# Shaping a minibinder against a HEPN AbiU2-like protein

The target is a HEPN AbiU2-like domain-containing protein from Hyphomicrobiales, and the sequence shown may be just one domain of it. Its binding site is a largely helical surface that mixes aromatic and aliphatic side chains with several arginines.

Target: MKPLPLNRRLDRIAQHISRARIFLDLWFYFEEQDSRRELIATMRHYNEFFRFTPHAYFATYVIYIAGVFDKNRGTISLYSLFREVKAAGCLNAGDTAAVKALLAQAKPIADKVTILRHNAFAHRSAHTSYDDVFKMAAVKPDELRDLTNLALNVANRLLMARGLPEHVVTSLPREAAEAMMQKLA

The starting binder has 69 residues and meets this surface with two helices.

Starting design: MDKDFKELFEFVFEQYISLVKEKNSGGIDDETFKDLIQPLKQILIFLAYDFDEDIEEVLEKLEKVMEEN

Structure prediction before any mutation:
């Protein structure tokens, strides 16, 4: 297996964070109380599809974001990439401190994501509620949004340190889901 | 890690097959099927790309499911 160059791995992890954010936004769209009130009749009409699709979005999010914060030394993670960009001499003391501060803020939430990851596939048959999963992990849904924003901020600072363009999260997939639900109504 | 992506791919692929069967049995019409299948296809393509799988092989699998079910 050939390791990808540092710049390619930075771009790839930022892409994974952006994809994680997309799937989190989709999951929120279908599962948040405000959205569900408007969507519930349509979701029930196509119940065989919609009883599983939000779980697919949630599981996809958890797998992507857990990988971003994976502490295993053999993996591409924000921790390993931060060490590499720092070792390359691309970060001054101020930038190093800023990234450390962001990672410190992320750490309590990232640690809880490992618990979510262990339960991401427990929903194959829809036997476990989200309330149970979030309670077991001691994490709130809004903390996942915070974690994802922190992850993107770190990734973009590392990209900028390498002279690479920042990644911006797209709303197009959520907009497509909204358009689809209007058509199915 | 590779195991997690594979398990997720299989989970979404099972839903893809189920939806194709629903369409072929007449449980949903063509327009509804096209709308519902697209998000599943998108997830499978993203996973194949990020998992370093051959995207064309995945597309061929999806097409084959359509033909065989």
């Amino acid at each position: 297996m050939k390791p990808l160059p540092l710049n390619r791995r930075l771009d790839r992890i930022a892409q994974h964070i952006s994809r994680a954010r997309i799937f989190l936004d989709l999951w929120f769209y279908f599962e948040e109380q405000d959205s569900r009130r408007e969507l519930i009749a349509t979701m029930r009409h196509y119940n065989e599809f919609f009883r599983f699709t939000p779980h697919a979005y949630f599981a996809t999010y958890v797998i992507y974001i857990a990988g971003v914060f994976d502490k295993n030394r053999g993996t591409i993670s924000l921790y390993s990439l931060f060490r590499e960009v720092k070792a390359a001499g691309c970060l001054n003391a101020g930038d190093t401190a800023a990234v450390k501060a962001l990672l410190a803020q992320a750490k309590p939430i990232a640690d809880k994501v490992t618990i979510l990851r262990h339960n991401a596939f427990a929903h194959r048959s829809a036997h476990t509620s989200y309330d149970d999963v979030f309670k077991m992990a001691a994490v709130k849904p809004d903390e996942l949004r915070d974690l994802t924003n922190l992850a993107l901020n770190v990734a973009n600072r590392l990209l900028m340190a390498r002279g690479l363009p920042e990644h911006v999260v797209t709303s197009l997939p959520r907009e497509a889901a909204e358009a689809m639900m209007q058509k199915l109504a | 890690m590779d195991k997690d992506f594979k398990e997720l791919f299989e989970f979404v692929f099972e839903q893809y097959i189920s939806l194709v069967k629903e369409k072929n049995s007449g449980g949903i019409d063509d327009e509804t099927f096209k709308d519902l299948i697209q998000p599943l296809k998108q997830i499978l393509i993203f996973l194949a790309y990020d998992f370093d799988e051959d995207i064309e092989e995945v597309l061929e699998k999806l097409e084959k499911v359509m033909e065989e079910n």

All structures and outcomes here are computed predictions, and none comes from an assay. Each mutant is built on the best design so far, the incumbent, and compared with it. Mutations always refer to the binder.

## 1. E7R

Binder Glu7, in the first helix, rests against target Phe121. With arginine there, the mutant is predicted to bind more weakly. Arg7 still reaches Phe121, so the cost may be electrostatic: a negative charge becomes positive near target Arg124.

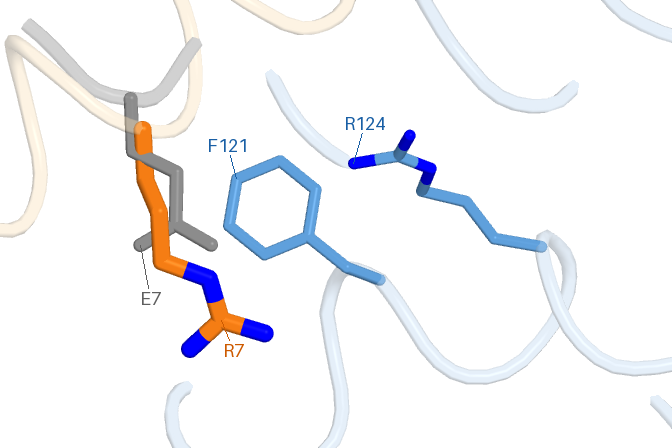
E7R beside Phe121 and Arg124, with the old side chain gray, the new one orange and target residues blue. In every panel, a dashed line is a polar contact in that particular model; the text counts only contacts that most of the models share.

## 2. E7V

Valine now replaces the same glutamate against target Phe121. Predicted binding is again weaker, and the model finds no reliable placement for the binder. Both replacements remove the carboxylate, suggesting that negative charge is useful here.

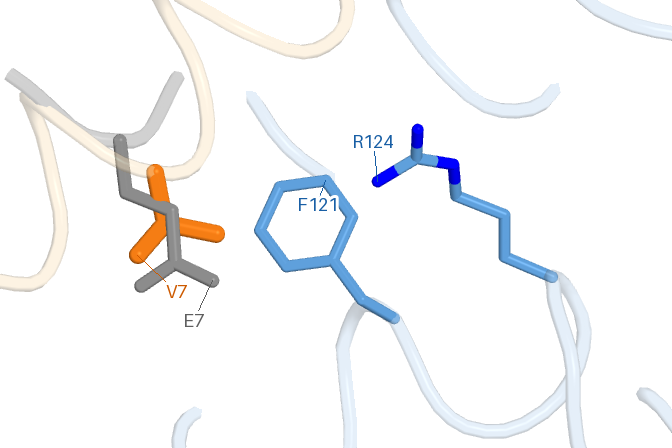
E7V with target Phe121 and Arg124.

## 3. D50M

Binder Asp50, in the second helix, forms a salt bridge with target Arg19, hydrogen bonds to His16 and Tyr64, and a backbone hydrogen bond to Arg12. The methionine mutant is predicted to bind much more weakly. Its pose is uncertain, but a neutral, greasy side chain probably cannot sustain this polar network.

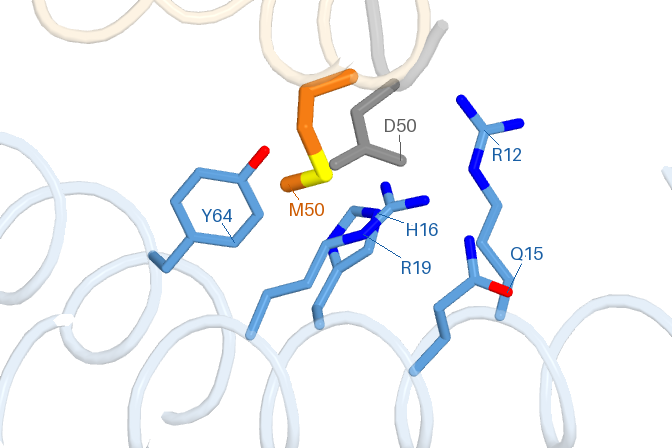
D50M laid onto the earlier design's pose, among target Arg12, Gln15, His16, Arg19 and Tyr64.

## 4. D50Q

Glutamine takes the place of Asp50 among target His16, Arg19 and Tyr64. Far weaker binding is predicted, again without a trustworthy pose. Glutamine can form hydrogen bonds but is longer and uncharged, so polarity alone seems insufficient.

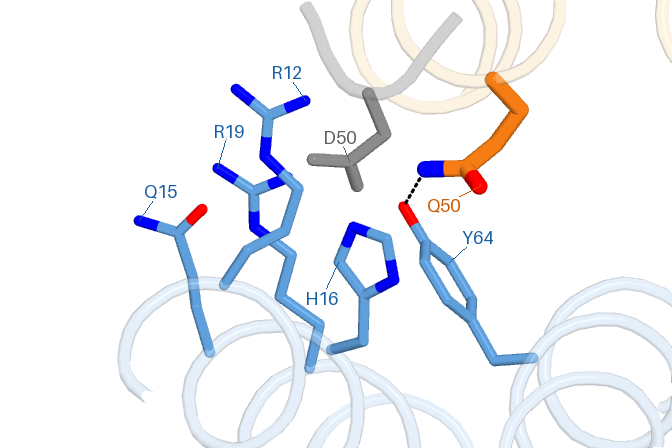
D50Q with target Arg12, Gln15, His16, Arg19 and Tyr64.

## 5. D52H

Binder Asp52 sits in a loop and pairs with target Arg12. Histidine leaves predicted binding essentially unchanged, and the incumbent stays. His52 makes no lasting contact with the target, which suggests that this salt bridge contributes little.

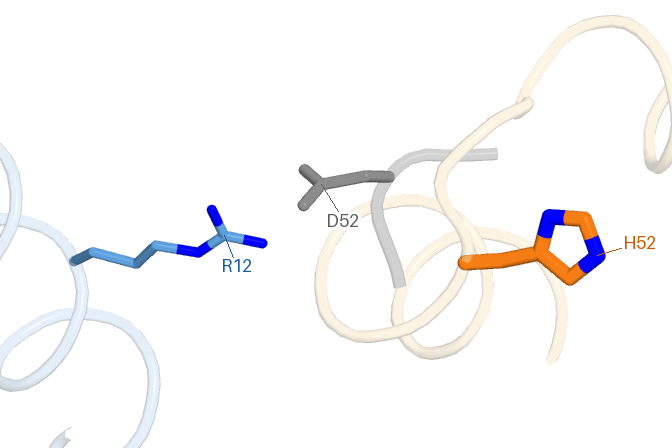
D52H near target Arg12.

## 6. D50A

Alanine trims Asp50, the partner of target Arg19, His16 and Tyr64, to a methyl side chain. This mutant is expected to bind far more weakly, and its placement is unresolved. Alanine is too small to crowd anything, so the missing carboxylate is the likelier explanation.

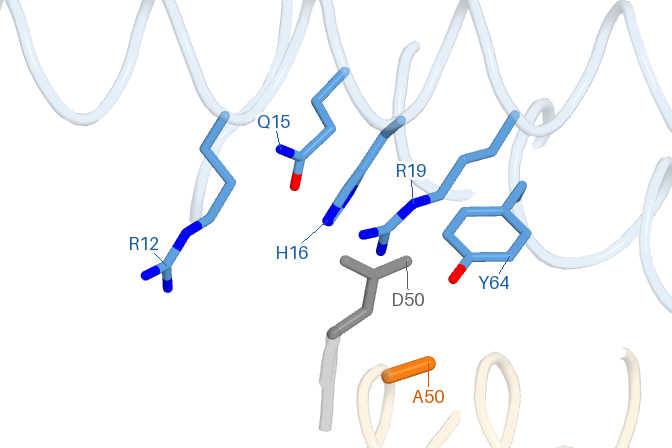
D50A with target Arg12, Gln15, His16, Arg19 and Tyr64.

## 7. L8R

Binder Leu8, in the first helix, nestles among target Ala59, Thr60, Ile63 and Phe121. With arginine, the binder is predicted to bind much more weakly. No dependable pose emerges; presumably this mostly nonpolar pocket cannot accommodate a long, charged side chain.

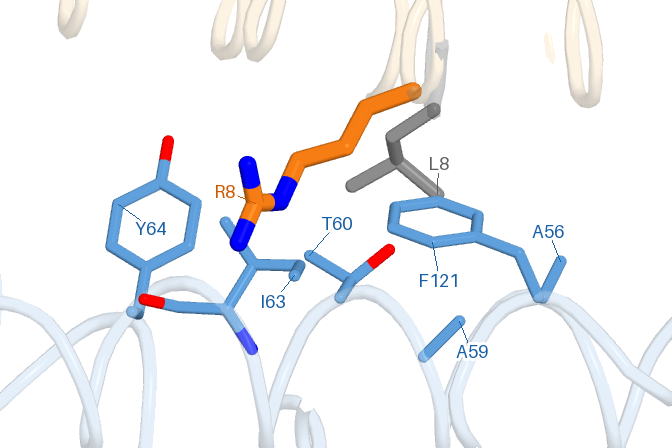
L8R laid onto the earlier design's pose, with target Ala59, Thr60, Ile63 and Phe121.

## 8. Y49K

Binder Tyr49, in the second helix, only grazes target Arg12, Gln15 and Arg19. The lysine mutant is predicted to bind about as tightly as the incumbent, which is retained. Lys49 brings positive charge close to Arg19, apparently at little cost, perhaps because a flexible side chain at the rim can turn toward water.

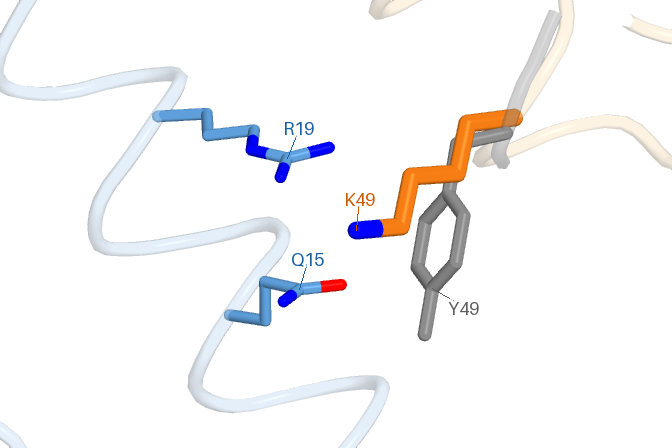
Y49K beside target Gln15 and Arg19.

## 9. E14L

In the first helix, binder Glu14 forms a salt bridge with target Arg124. Leucine here is predicted to weaken binding. It finds no stable target partner, so the mutation seems to surrender a charge pair and gain nothing.

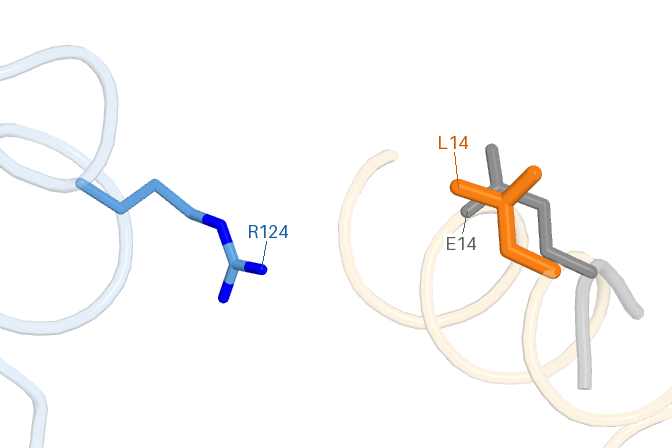
E14L near target Arg124.

## 10. D50F

Phenylalanine puts an aromatic ring where Asp50 engages target Arg19, His16 and Tyr64. The prediction is for much weaker binding, with no convincing pose. Small, polar, aliphatic and aromatic replacements have all fared alike, pointing to a need for negative charge.

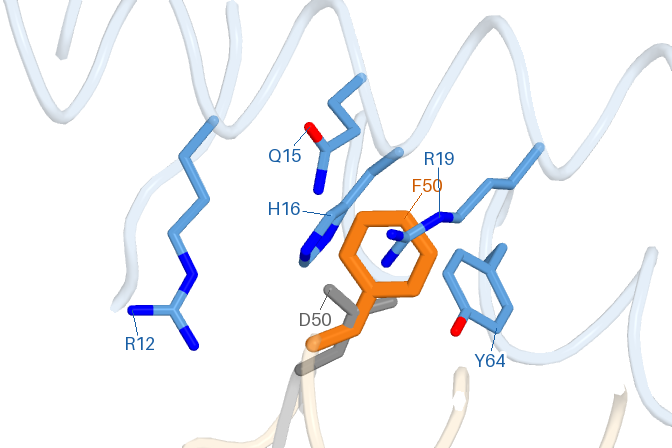
D50F laid onto the earlier design's pose, among target Arg12, Gln15, His16, Arg19 and Tyr64.

## 11. L19A

Binder Leu19, in the first helix, makes only glancing contact with target Phe49. The alanine mutant is predicted to bind more tightly and becomes the incumbent. Ala19 and binder Ile28 now both lie against Phe49, while binder Leu40 loses touch with it. Binder Glu22 also meets target Glu48, despite their like charges. The smaller side chain may let the binder settle more closely around the ring.

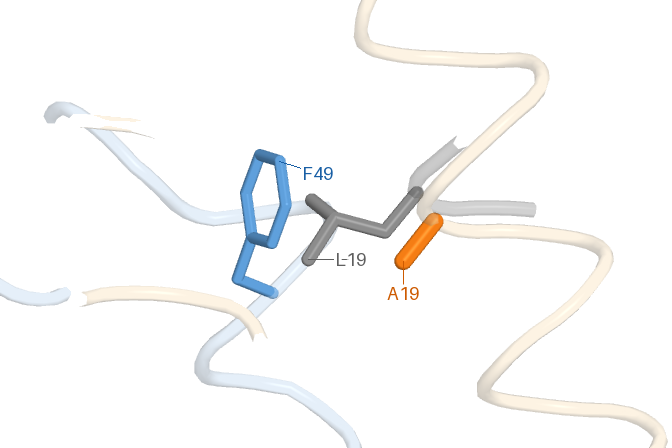
L19A beside target Phe49.

## 12. L36N

Binder Leu36, in the second helix, is surrounded by target Tyr46, Phe49, Phe50 and Leu184. On the L19A background, asparagine is predicted to bind far more weakly. Asn36 keeps Phe49 and reaches target Met180 but loses the other partners, and neighbouring contacts rearrange. A polar amide probably suits this hydrophobic cluster poorly.

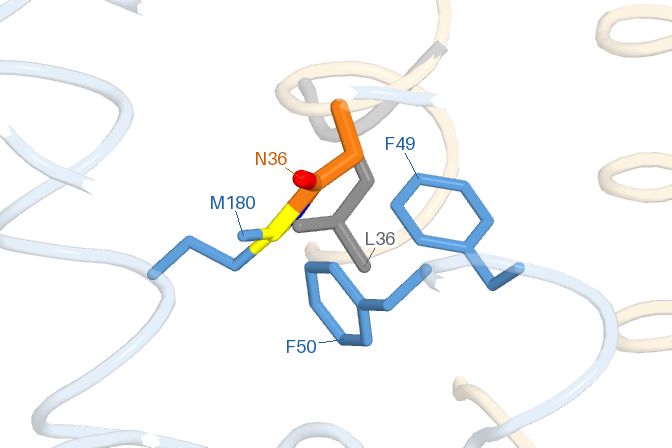
L36N with the old binder laid onto the new pose, near target Phe49, Phe50 and Met180.

## 13. F33Y

Tyrosine adds a hydroxyl to binder Phe33, which leans on target Phe49 from the second helix. Binding is predicted to be weaker. Tyr33 still touches Phe49, but binder Pro39 loses target Thr53 and binder Ile43 loses target Thr60. The hydroxyl may nudge the helix, though the contacts establish no clear cause.

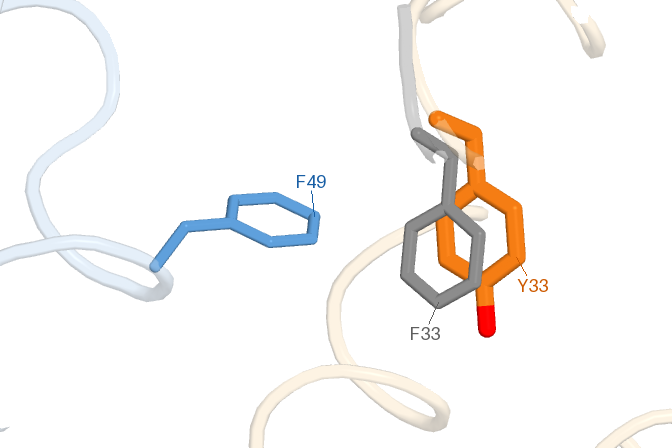
F33Y against target Phe49.

## 14. E7R

Arginine again replaces binder Glu7 against target Phe121, now alongside L19A. The mutant is predicted to bind much more weakly than the incumbent. Arg7 keeps the Phe121 contact, while farther away binder Asp50 loses a hydrogen bond to target Gln15 and Pro39 leaves target Thr53. Charge reversal remains a plausible cause, though it does not explain why the penalty is larger here.

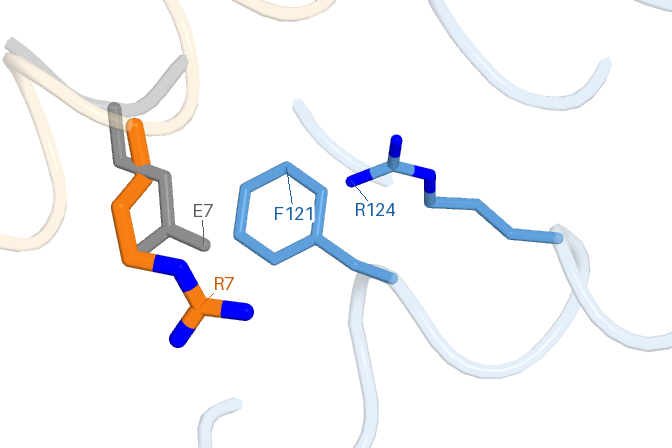
E7R with target Phe121 and Arg124.

## 15. F46T

Binder Phe46, in the second helix, lies against target Arg19 and Phe23. With threonine, the mutant is predicted to bind more tightly, making L19A+F46T the incumbent. Thr46 keeps both partners, and binder Pro39 gains target Met180. Binder Ile43 loses target Thr60, and Asp50 packs less against Arg19 while keeping the salt bridge. A compact, partly polar side chain may fit better beside the arginine.

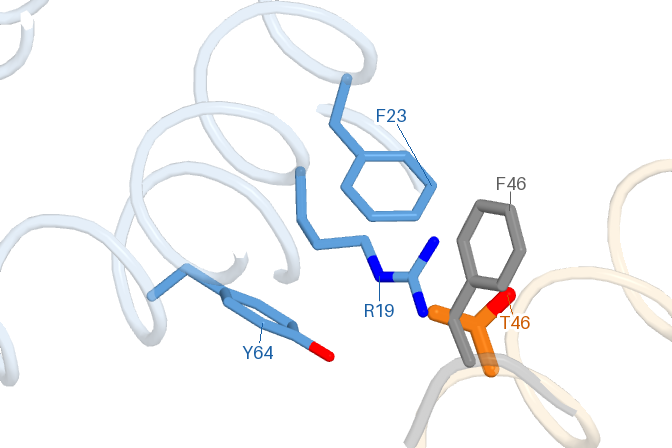
F46T with target Arg19, Phe23 and Tyr64.

## 16. L36M

Methionine replaces binder Leu36 amid target Tyr46, Phe49, Phe50 and Leu184. Predicted binding is far weaker than for L19A+F46T. Met36 keeps all those partners, yet binder Thr32, Asp35 and Pro39 lose packing against target Tyr46, Lys183 and Thr53, respectively. Together with the asparagine result, this suggests that leucine's branched shape matters as well as its hydrophobicity.

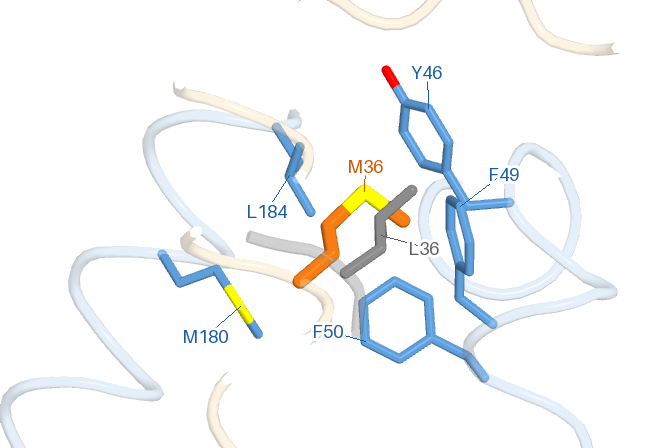
L36M among target Tyr46, Phe49, Phe50, Met180 and Leu184.

## 17. F5L

Binder Phe5, in the first helix, covers target Ile63 and Tyr64. The leucine mutant is predicted to bind much more weakly. Leu5 keeps only Ile63, and the pose shifts: binder Asp2 gains a salt bridge to target Arg117, but binder Thr32 and Leu36 leave target Tyr46. The ring's reach to Tyr64 probably helps hold the whole binder in position.

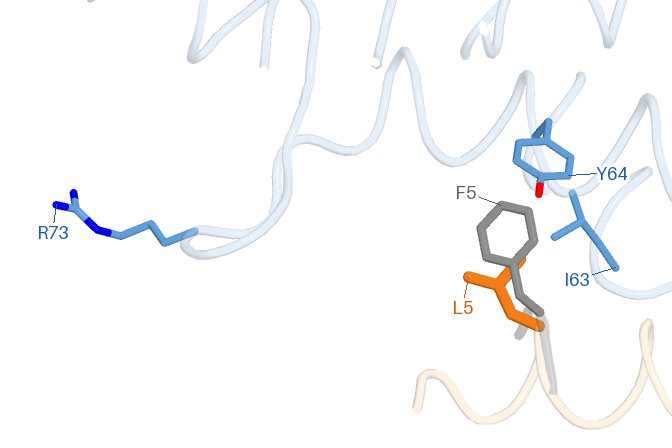
F5L near target Ile63, Tyr64 and Arg73.

## What the target wants from a binder

The best design is L19A+F46T, which has a confidently modelled interface and is predicted to bind far more tightly than the starting design.

Final design: MDKDFKELFEFVFEQYISAVKEKNSGGIDDETFKDLIQPLKQILITLAYDFDEDIEEVLEKLEKVMEEN

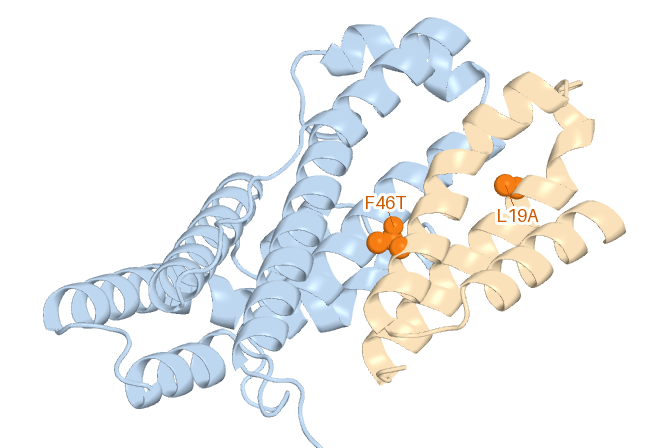
The final complex, with the target pale blue, the binder pale orange and the side chains that differ from the start as orange spheres.

The predictions favor hydrophobic anchors of particular shapes. Binder Phe5 spans target Ile63 and Tyr64, Leu8 fills the pocket by target Ala59 and Phe121, and Leu36 fits the cluster around target Phe49 and Phe50, with binder Phe33 alongside. Charge at position 8 and an amide at 36 are disfavored, as are the conservative changes F5L, F33Y and L36M.

They also favor acidic side chains near certain target arginines, above all binder Asp50 facing Arg19. Binder Glu7 and Glu14, near Arg124, are worth keeping, and arginine at position 7 is best avoided. Binder positions 49 and 52 tolerate the replacements tried.

Finally, the predictions favor less bulk in two places: alanine at binder position 19, against target Phe49, and threonine at 46, against target Arg19 and Phe23.